The binder, a nanobody, covered a largely helical surface of a bacterial benzil reductase ((S)-benzoin forming), where charged side chains surround a small nonpolar patch. All structures and binding effects here were model predictions, and experiments might show otherwise.

Target sequence: MKYFIVTGASKGLGEATVRQLLKKGHHLICIARNENETLKEEARLAGAEITMLQEDLSKSERVTGIVQYVLAKIEEENRMEEIYFINNAGMVDPIKPAGSADGVLMTKAVHLNLLTPMLFTNEFIRLTEAWDCKKMIVNISSGAANNPMYGWNTYCSTKAGLDMFTKSVGLEQKEASHPTTILAFSPGVMDTDMQGVIRASDKEDFSAVNKFQHYYQSGELRSPGFVAEKMLDLILTKDVDNGRIYDIKEFI

Starting nanobody: QVQLQESGGGLVQAGGSLRLSCAASGNIRVVLPGGWYRQAPGKERELVAGIDQFSDSNYADSVKGRFTISRDNAKNTVYLQMNSLKPEDTAVYYCAVSILTRDSDGYAEVYWGQGTQVTVSS

Predicted complex (target, then binder):
């Protein structure tokens, strides 16, 4: 049995990733604010196993309990061959220049985009350190980690932090007896609800809004399905470097 | 505006064969997992056979070895070949297909056929 834990699994890249993993011998553990009834039916048709957990991952105090529950169930089943943890949940809000952002929303963004993946990773490694199977953590990052944009000071910071965390844990895992492979993947610009939020921004809050409106109008947005396909080809079929930050551009 | 067209049902004697087809048409980018459910009188609907997007199949124990599910992605069609039919296979058969359309955010939906009567006489 191959286990895939996917956060933000109800839509966008998370949904597309889960969908492409639906086959016999796979167990998808979907963590999202909302259930996805389409994915449940698709899993049934494909003969895949699926578990859906409704959680608000901006509530970082719940993270340790979620990981403990999920990993205890996987261990009890005693069918584990490979385990993948895909940290995909994220948000772009607040989209405001410094001084104009809501501090409560900034806190939520830091928790969801950075702290929660860090806590998931920490607890996953602690609980699985003796497990002699293929273990992988994939952190969904962004070009924003290396490219500052007006109005994205929070978002850019969370993705830069996630990239550095990924590199640091990858270095540490070289010393582990049963290492977890950790990587980041930057998916580029996709046709998702998140892109809709970006395109709806006021130019005074996000000066690059016309650039992202152009991406939509020109058809330059990639489908979540295409991006998921490239990411899954990387993590399932290729030798990956521990702690490396990958970009979709490397595969197109 | 996706539409499913089911065909291939009818009356057959025990030991006979039928082939069901479920053809999808409209604004289709790709056909994802598909399959057939059946519902006999007084019973709940059950999954009979499913097929994933990689053409790997799964079957209910009651039809394993007698039924074969397949797909033709060029025609957006899922097939159920039903061999060695028994009176217990008498039911309304419903195709279900998940379809990703061309016109959106990459969201798929499951579409259901209207049902096809299969009657197996002894």
């Amino acid at each position: 049995m191959k286990y895939f834990i996917v956060t933000g699994a109800s839509k966008g890249l998370g949904e597309a990733t889960v969908r492409q993993l639906l086959k016999k011998g796979h167990h998808l553990i979907c963590i999202a604010r909302n259930e996805n009834e389409t994915l449940k039916e698709e899993a049934r048709l494909a003969g895949a196993e699926i578990t859906m957990l409704q959680e608000d991952l901006s509530k970082s105090e719940r993270v340790t309990g979620i990981v403990q529950y999920v990993l205890a169930k996987i261990e009890e089943e005693n069918r584990m061959e490979e385990i993948y943890f895909i940290n995909n949940a994220g948000m772009v809000d607040p989209i405001k220049p410094a001084g104009s952002a809501d501090g409560v929303l900034m806190t939520k963004a830091v928790h969801l985009n950075l702290l929660t993946p860090m806590l998931f990773t920490n607890e996953f490694i602690r609980l699985t350190e003796a497990w002699d199977c293929k273990k992988m953590i994939v952190n969904i990052s962004s070009g924003a980690a290396n490219n500052p944009m007006y109005g994205w000071n929070t978002y850019c910071s969370t993705k830069a932090g996630l990239d550095m965390f990924t590199k640091s844990v990858g270095l540490e895992q070289k010393e582990a007896s049963h290492p977890t492979t950790i990587l980041a993947f930057s998916p580029g610009v996709m046709d998702t609800d998140m892109q809709g939020v970006i395109r709806a921004s006021d130019k005074e809050d996000f000066s690059a809004v016309n650039k992202f409106q152009h991406y939509y109008q020109s058809g330059e947005l990639r489908s979540p399905g295409f991006v998921a396909e490239k990411m899954l080809d990387l993590i399932l079929t290729k030798d990956v470097d521990n702690g490396r930050i990958y970009d979709i551009k490397e595969f197109i | 505006q996706v539409q499913l067209q089911e065909s291939g049902g009818g009356l057959v004697q025990a030991g006979g064969s039928l082939r069901l087809s479920c053809a999808a048409s409209g604004n289709i980018r790709v056909v994802l997992p598909g399959g057939w459910y059946r519902q006999a009188p007084g019973k709940e609907r059950e999954l009979v056979a499913g097929i994933d997007q990689f053409s790997d199949s799964n079957y209910a124990d009651s039809v394993k070895g007698r039924f074969t599910i397949s797909r033709d992605n060029a025609k957006n069609t899922v097939y159920l070949q039903m061999n060695s039919l028994k009176p217990e296979d008498t039911a309304v058969y419903y195709c279900a297909v998940s379809i990703l359309t061309r016109d959106s955010d990459g969201y798929a939906e499951v579409y259901w056929g209207q049902g096809t009567q299969v009657t197996v006489s002894s």

Numbering runs sequentially along each chain, rather than by an antibody scheme. Edited residues belong to the binder, and the residues they contact belong to the target. Each mutant was built on the running best, initially the starting nanobody, and replaced it only by ranking better.

## Mutant 1

L32S/G50Q/S57R changed Leu32 in CDR1, which rested against the target's Arg19, and Gly50 and Ser57 in CDR2, which grazed Leu45 and Lys24. Computed binding fell sharply, and no reliable pose emerged. Lost packing, crowding near Leu45 or repulsion from Lys24 could each have contributed.

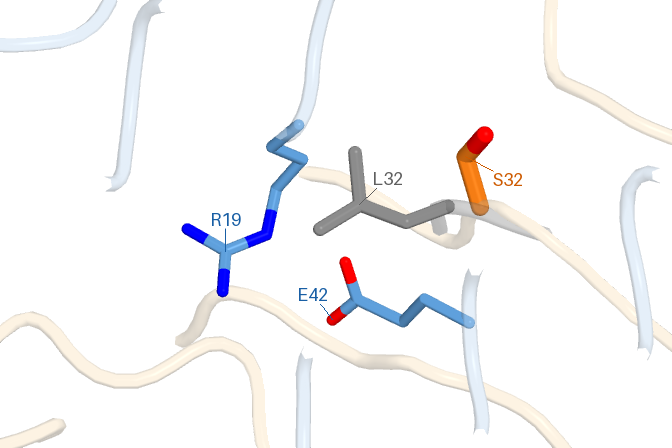
L32S laid onto the earlier pose near Arg19 and Glu42, with the old side chain gray, the new one orange and target residues blue. The close-ups each come from a single predicted structure, whose polar contacts are dashed; a bond that most other predictions lack is treated as absent in the text.

## Mutant 2

G35D/S57G/S98K altered Gly35 (CDR1) and Ser57, lightly touching Leu45 and Lys24, and Ser98 (CDR3), which hydrogen-bonded to the target's Glu42. The mutant ranked far worse and could not be placed with confidence. Lysine complements glutamate in charge but may have been too long here, while aspartate would suit a leucine neighbour poorly.

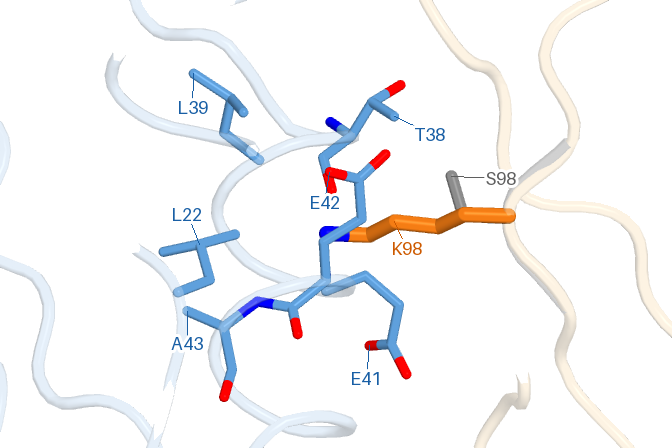
S98K overlaid on the earlier pose, with target residues including Thr38, Glu41 and Glu42.

## Mutant 3

In G50L/D52N/A108L, Gly50 had grazed Leu45, Asp52 (CDR2) had leaned on Ala46, and Ala108 (CDR3) had brushed Arg19, Thr38 and Glu42. This combination came out far behind in the prediction, with its placement uncertain. Either leucine may have overfilled a tight space.

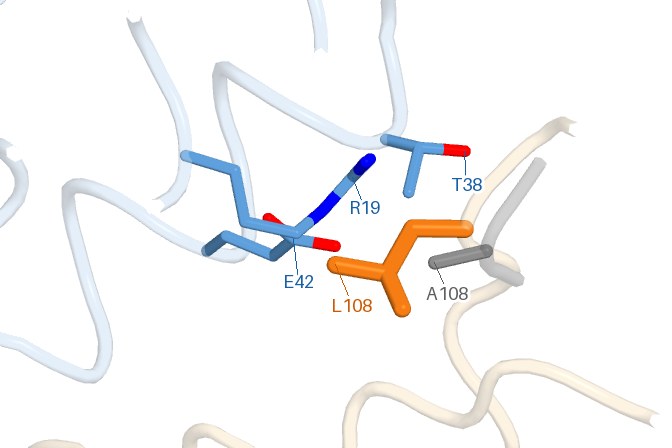
A108L superimposed on the earlier pose beside Arg19, Thr38 and Glu42.

## Mutant 4

G34V replaced a CDR1 glycine in slight contact with the target's Leu45. This single edit was predicted to impair binding severely, leaving no dependable pose. Branched valine probably needed more room, or a different backbone shape, than the position allowed.

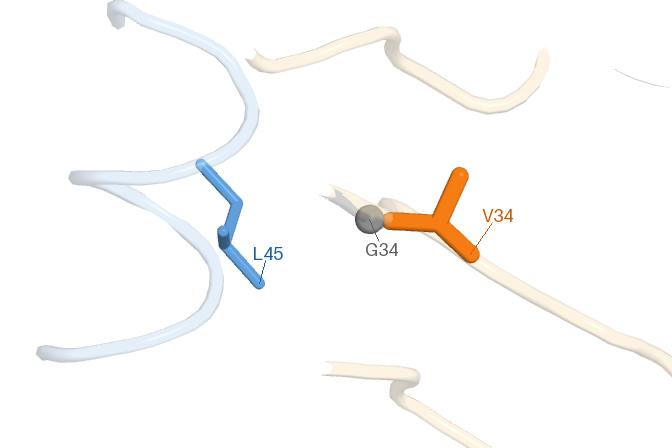
G34V beside the target's Leu45.

## Mutant 5

P33W/Q53W/Y107E changed a residue in each CDR. Pro33 had packed against Glu42, Leu45 and Ala46, and Gln53 had hydrogen-bonded to the Arg19 backbone. Tyr107 had lain against Lys11 and Glu15 and bonded to Asp193. Computed binding dropped steeply, with no convincing complex. Tryptophan bulk, or a new negative charge near the target's acids, might have been responsible.

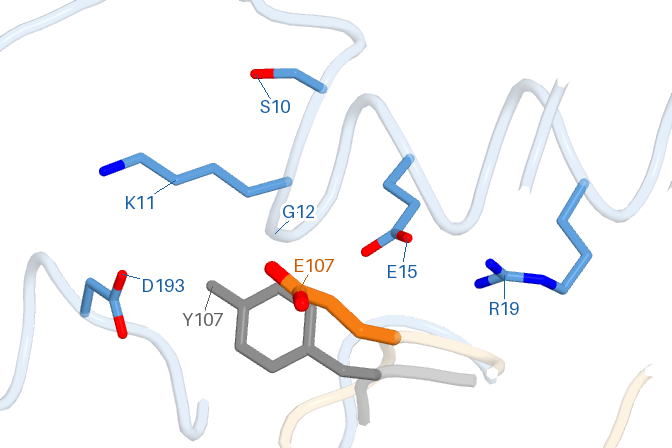
Y107E laid onto the earlier pose, with target residues including Lys11, Glu15 and Asp193.

## Mutant 6

Q53Y replaced only the CDR2 glutamine that bonded to the target's Arg19 backbone. It ranked worse. Tyr53 packed against Gln20, and the binder's Asp52 and Asp56 reached the target's Lys23, the latter through a salt bridge. These gains apparently did not offset losing the hydrogen bond and the contact of binder Pro33 with Ala46.

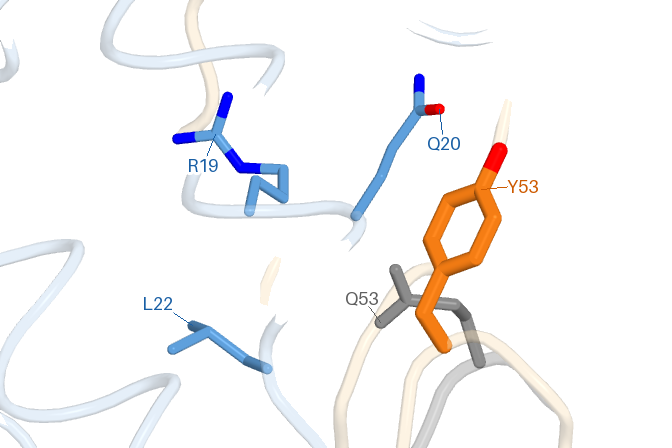
Q53Y with the target's Arg19, Gln20 and Leu22.

## Mutant 7

G35S/A96D altered two neighbours of the target's Leu45, which Gly35 grazed and Ala96 (CDR3) packed against. The pair fell far behind in the prediction and gave no trustworthy pose. Burying aspartate against leucine, near the target's Glu41, was a plausible cause, though serine may also have crowded the site.

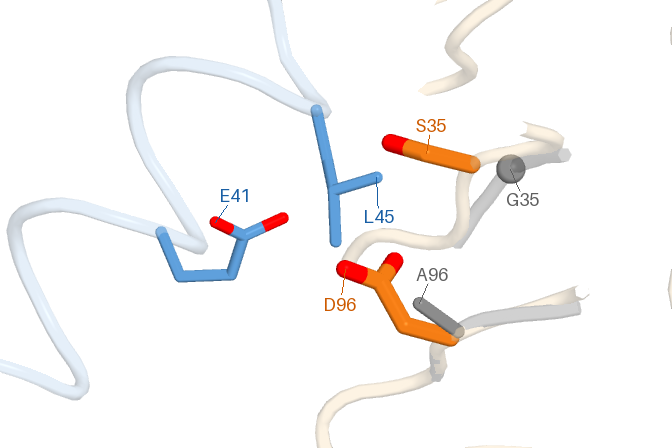
A96D and G35S overlaid on the earlier pose near Glu41 and Leu45.

## Mutant 8

I51T/S98V changed Ile51 (CDR2), whose backbone hydrogen-bonded to that of Leu45, and Ser98, the partner of Glu42. Predicted binding went down heavily, and the pose was unresolved. Valine lacks serine's hydroxyl, and threonine may have supported the CDR2 backbone less well.

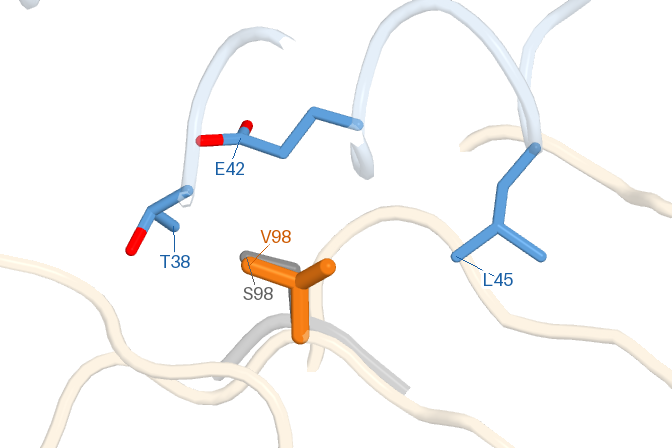
S98V with the target's Thr38, Glu42 and Leu45.

## Mutant 9

Q53Y/F54W/E109D changed Gln53, bonded to the Arg19 backbone, along with Phe54 (CDR2) and Glu109 (CDR3), which grazed Gln20 and Thr38. Computed binding went up, and this became the running best.

Tyr53 packed against Arg19 and Gln20 and hydrogen-bonded to Gln20. Trp54 bonded to the Gln20 backbone and covered Gln20 and Glu229, while Asp109 still only brushed Thr38. The binder's Asp52 and Asp56 both formed salt bridges with the target's Lys23, and its Leu47 shifted from Arg44 to Leu45. Since Q53Y alone had ranked worse, its companions mattered. Tryptophan, with a broad ring and an NH donor, seemed the likelier contributor.

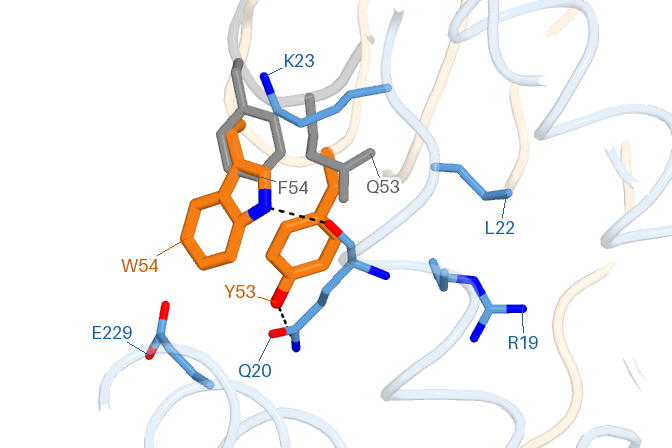
Q53Y and F54W with target residues including Gln20, Lys23 and Glu229.

## Mutant 10

R29L/G34A/L100I changed Gly34, beside Leu45, and Arg29 (CDR1) and Leu100 (CDR3), neither in lasting contact with the target. The mutant came out ahead in the prediction and was carried forward. Ala34 grazed Leu45, Ile100 brushed Arg19, and the binder's Val110 lost its packing against Thr38. These contacts did not explain the gain.

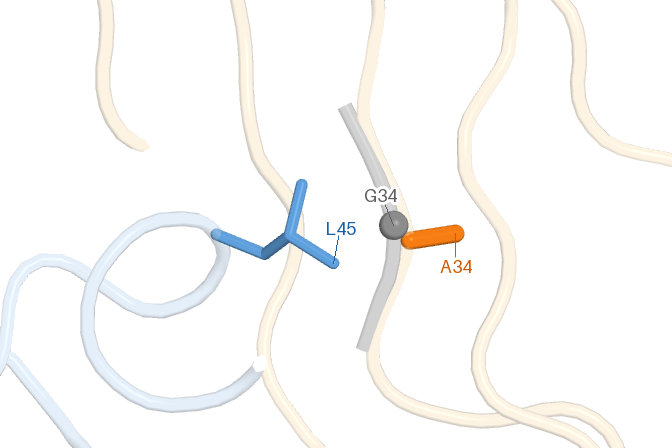
G34A next to the target's Leu45.

## Mutant 11

G35I/D105E/G106I altered Gly35, beside Leu45, and two CDR3 residues: Asp105, near the like-charged Asp191, and Gly106, which skimmed Glu15 and Arg19. It ranked far worse, without a credible pose. Glutamate kept the unfavourable charge, and either isoleucine may have demanded space or backbone angles that were unavailable.

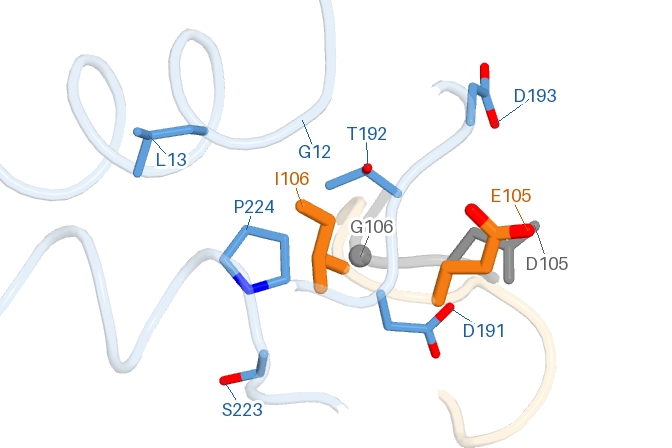
D105E and G106I laid onto the earlier pose, with target residues including Asp191 and Asp193.

## Mutant 12

A34G reverted the CDR1 alanine that lightly touched the target's Leu45. The edit was predicted to improve binding and joined the running best. Gly34 made much the same contact, so its advantage may have lain in size or backbone freedom, consistent with the valine result. Mutant 10 therefore probably owed its gain to R29L, L100I or both.

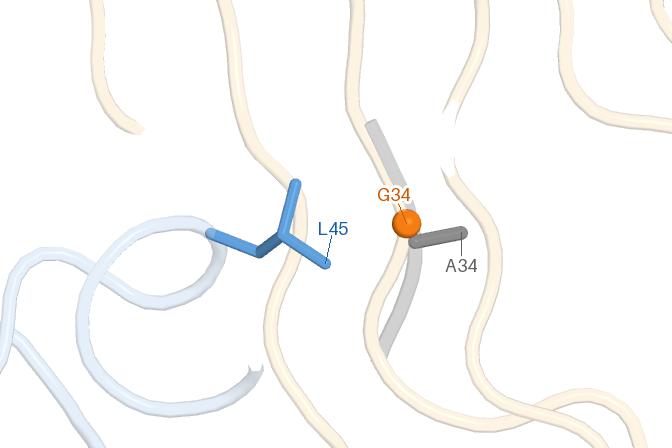
A34G next to the target's Leu45.

## Mutant 13

N58M/A108S changed Asn58 (CDR2), then hydrogen-bonded to the backbones of Leu45 and Ala46, and Ala108, whose backbone bonded to Thr38. Computed binding went down markedly. Met58 merely packed against Gly47, and although Ser108 bonded to Arg19 and Glu42, the binder's Pro33 lost contact with both. Methionine cannot reproduce the amide's bonds to the helix end, a likely but unisolated cost.

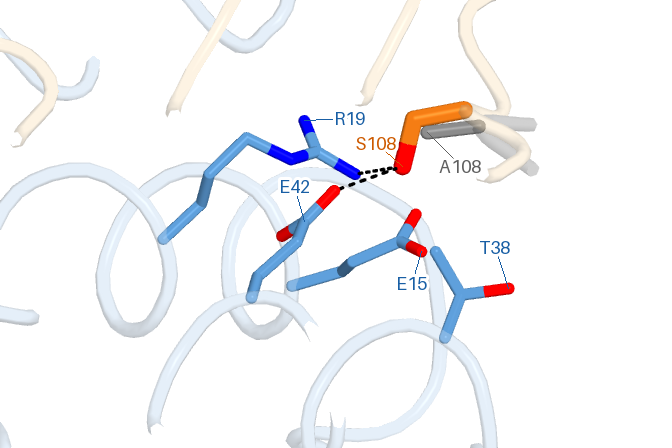
A108S with the target's Glu15, Arg19, Thr38 and Glu42.

## Mutant 14

In Y53S/S98T/D109T, Tyr53 had covered Arg19 and Gln20 and bonded to the latter, Ser98 had bonded to Glu42, and Asp109 had grazed Thr38. The prediction put this mutant far behind and gave it no settled pose. Serine gave up the aromatic surface at 53, and threonine, despite its hydroxyl, may have been too bulky at 98.

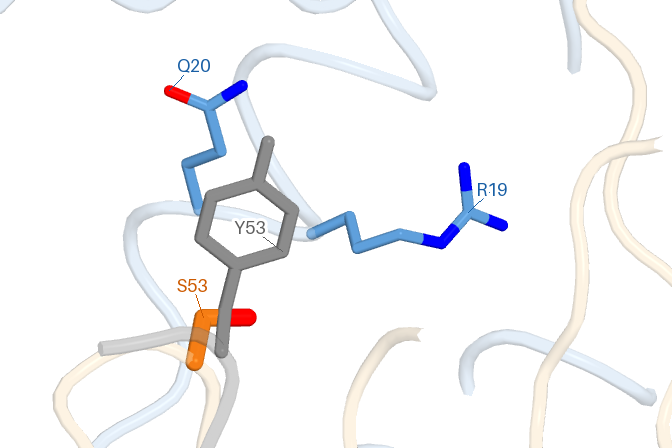
Y53S beside the target's Arg19 and Gln20.

## Mutant 15

D56V replaced a CDR2 aspartate that formed a salt bridge with the target's Lys23. The result ranked far worse. Val56 made no lasting contact, and the binder also lost the Asp52 bridge to Lys23 and the Pro33 contact with Arg19. Asp56 thus appeared to steady more of the interface than its own ion pair.

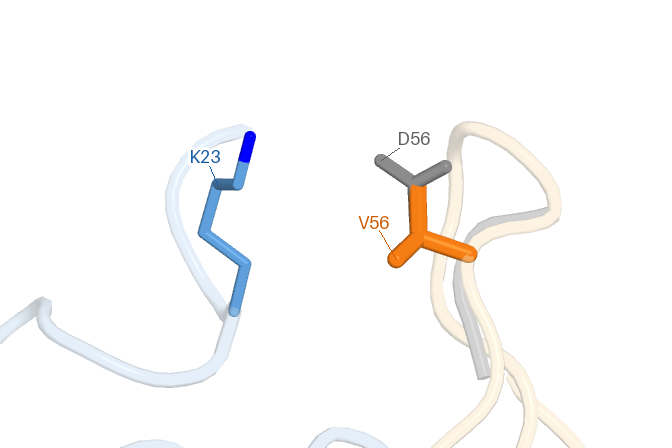
D56V near the target's Lys23.

## Mutant 16

P33I/Y107K changed Pro33, then resting on Arg19 and Glu42, and Tyr107, which packed against Lys11 and bonded to Asp193. Predicted binding rose, giving a new running best. Ile33 packed against Leu22, Glu42 and Leu45, Lys107 had no persistent partner, and the binder's Val110 regained Thr38. Isoleucine plausibly filled the space between the two target leucines, although the edits were not tested separately.

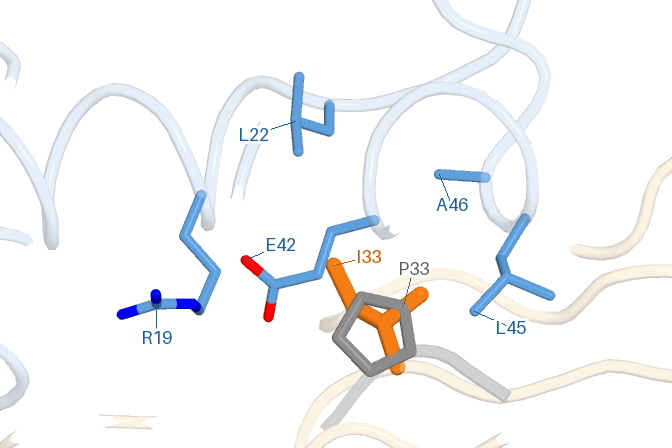
P33I with target residues including Leu22, Glu42 and Leu45.

## Mutant 17

I33A/Y53K replaced Ile33, lodged against Leu22, Glu42 and Leu45, and Tyr53, which by then packed against and bonded to both Gln20 and Glu229. These edits were predicted to impair binding greatly. Ala33 reached only Leu45, and Lys53 just brushed Gln20 without pairing with Glu229. The binder's Tyr37 and Leu47 also lost Leu45, and its Asp52 lost the bridge to Lys23, suggesting a broadly loosened interface.

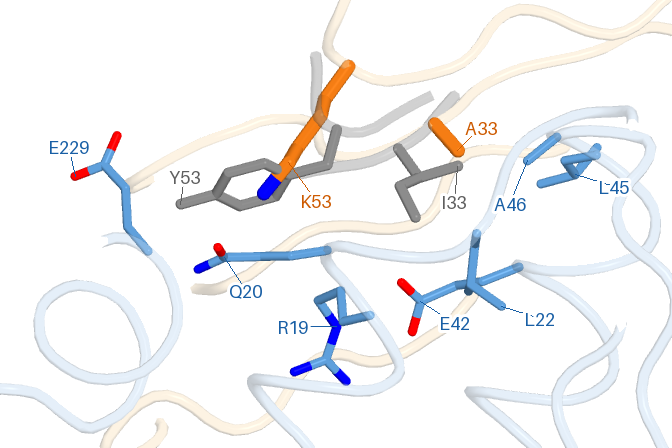
I33A and Y53K with target residues including Gln20, Leu22, Leu45 and Glu229.

## The final design and the target's preferences

Mutant 16 was the overall best. It carried R29L/P33I/Q53Y/F54W/L100I/Y107K/E109D and ranked far better than the start, with a confidently predicted interface.

Final sequence: QVQLQESGGGLVQAGGSLRLSCAASGNILVVLIGGWYRQAPGKERELVAGIDYWSDSNYADSVKGRFTISRDNAKNTVYLQMNSLKPEDTAVYYCAVSIITRDSDGKADVYWGQGTQVTVSS

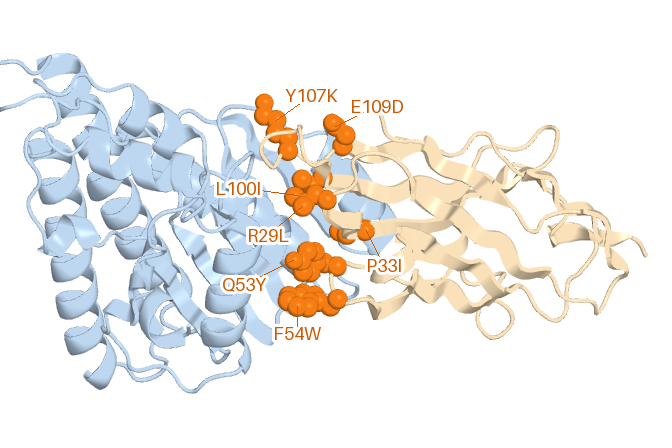
The final complex, with the target pale blue, the binder pale orange and side chains that differ from the start as orange spheres.

The predictions favoured nonpolar packing around the target's Leu45, supplied by the binder's Ile33, Tyr37, Leu47 and Ala96, with Ile33 also reaching Leu22. Polar partners ringed this patch: binder Tyr37 bonded to Glu41, Ser98 to Glu42, and Asn58 to the backbone of Leu45 and Ala46. In CDR2, the predictions favoured acids at 52 and 56 facing the target's Lys23, and hydrogen-bonding aromatics at 53 and 54 over Gln20 and Glu229, though tyrosine at 53 did not help alone.

The clearest changes to avoid were adding a side chain at binder position 34 and removing the acid at 56, both tested singly. Mutants that enlarged Gly35 or Gly50, or replaced Ser98 or Asn58, also fared badly in the predictions, but always carried other edits, so those cautions were less certain.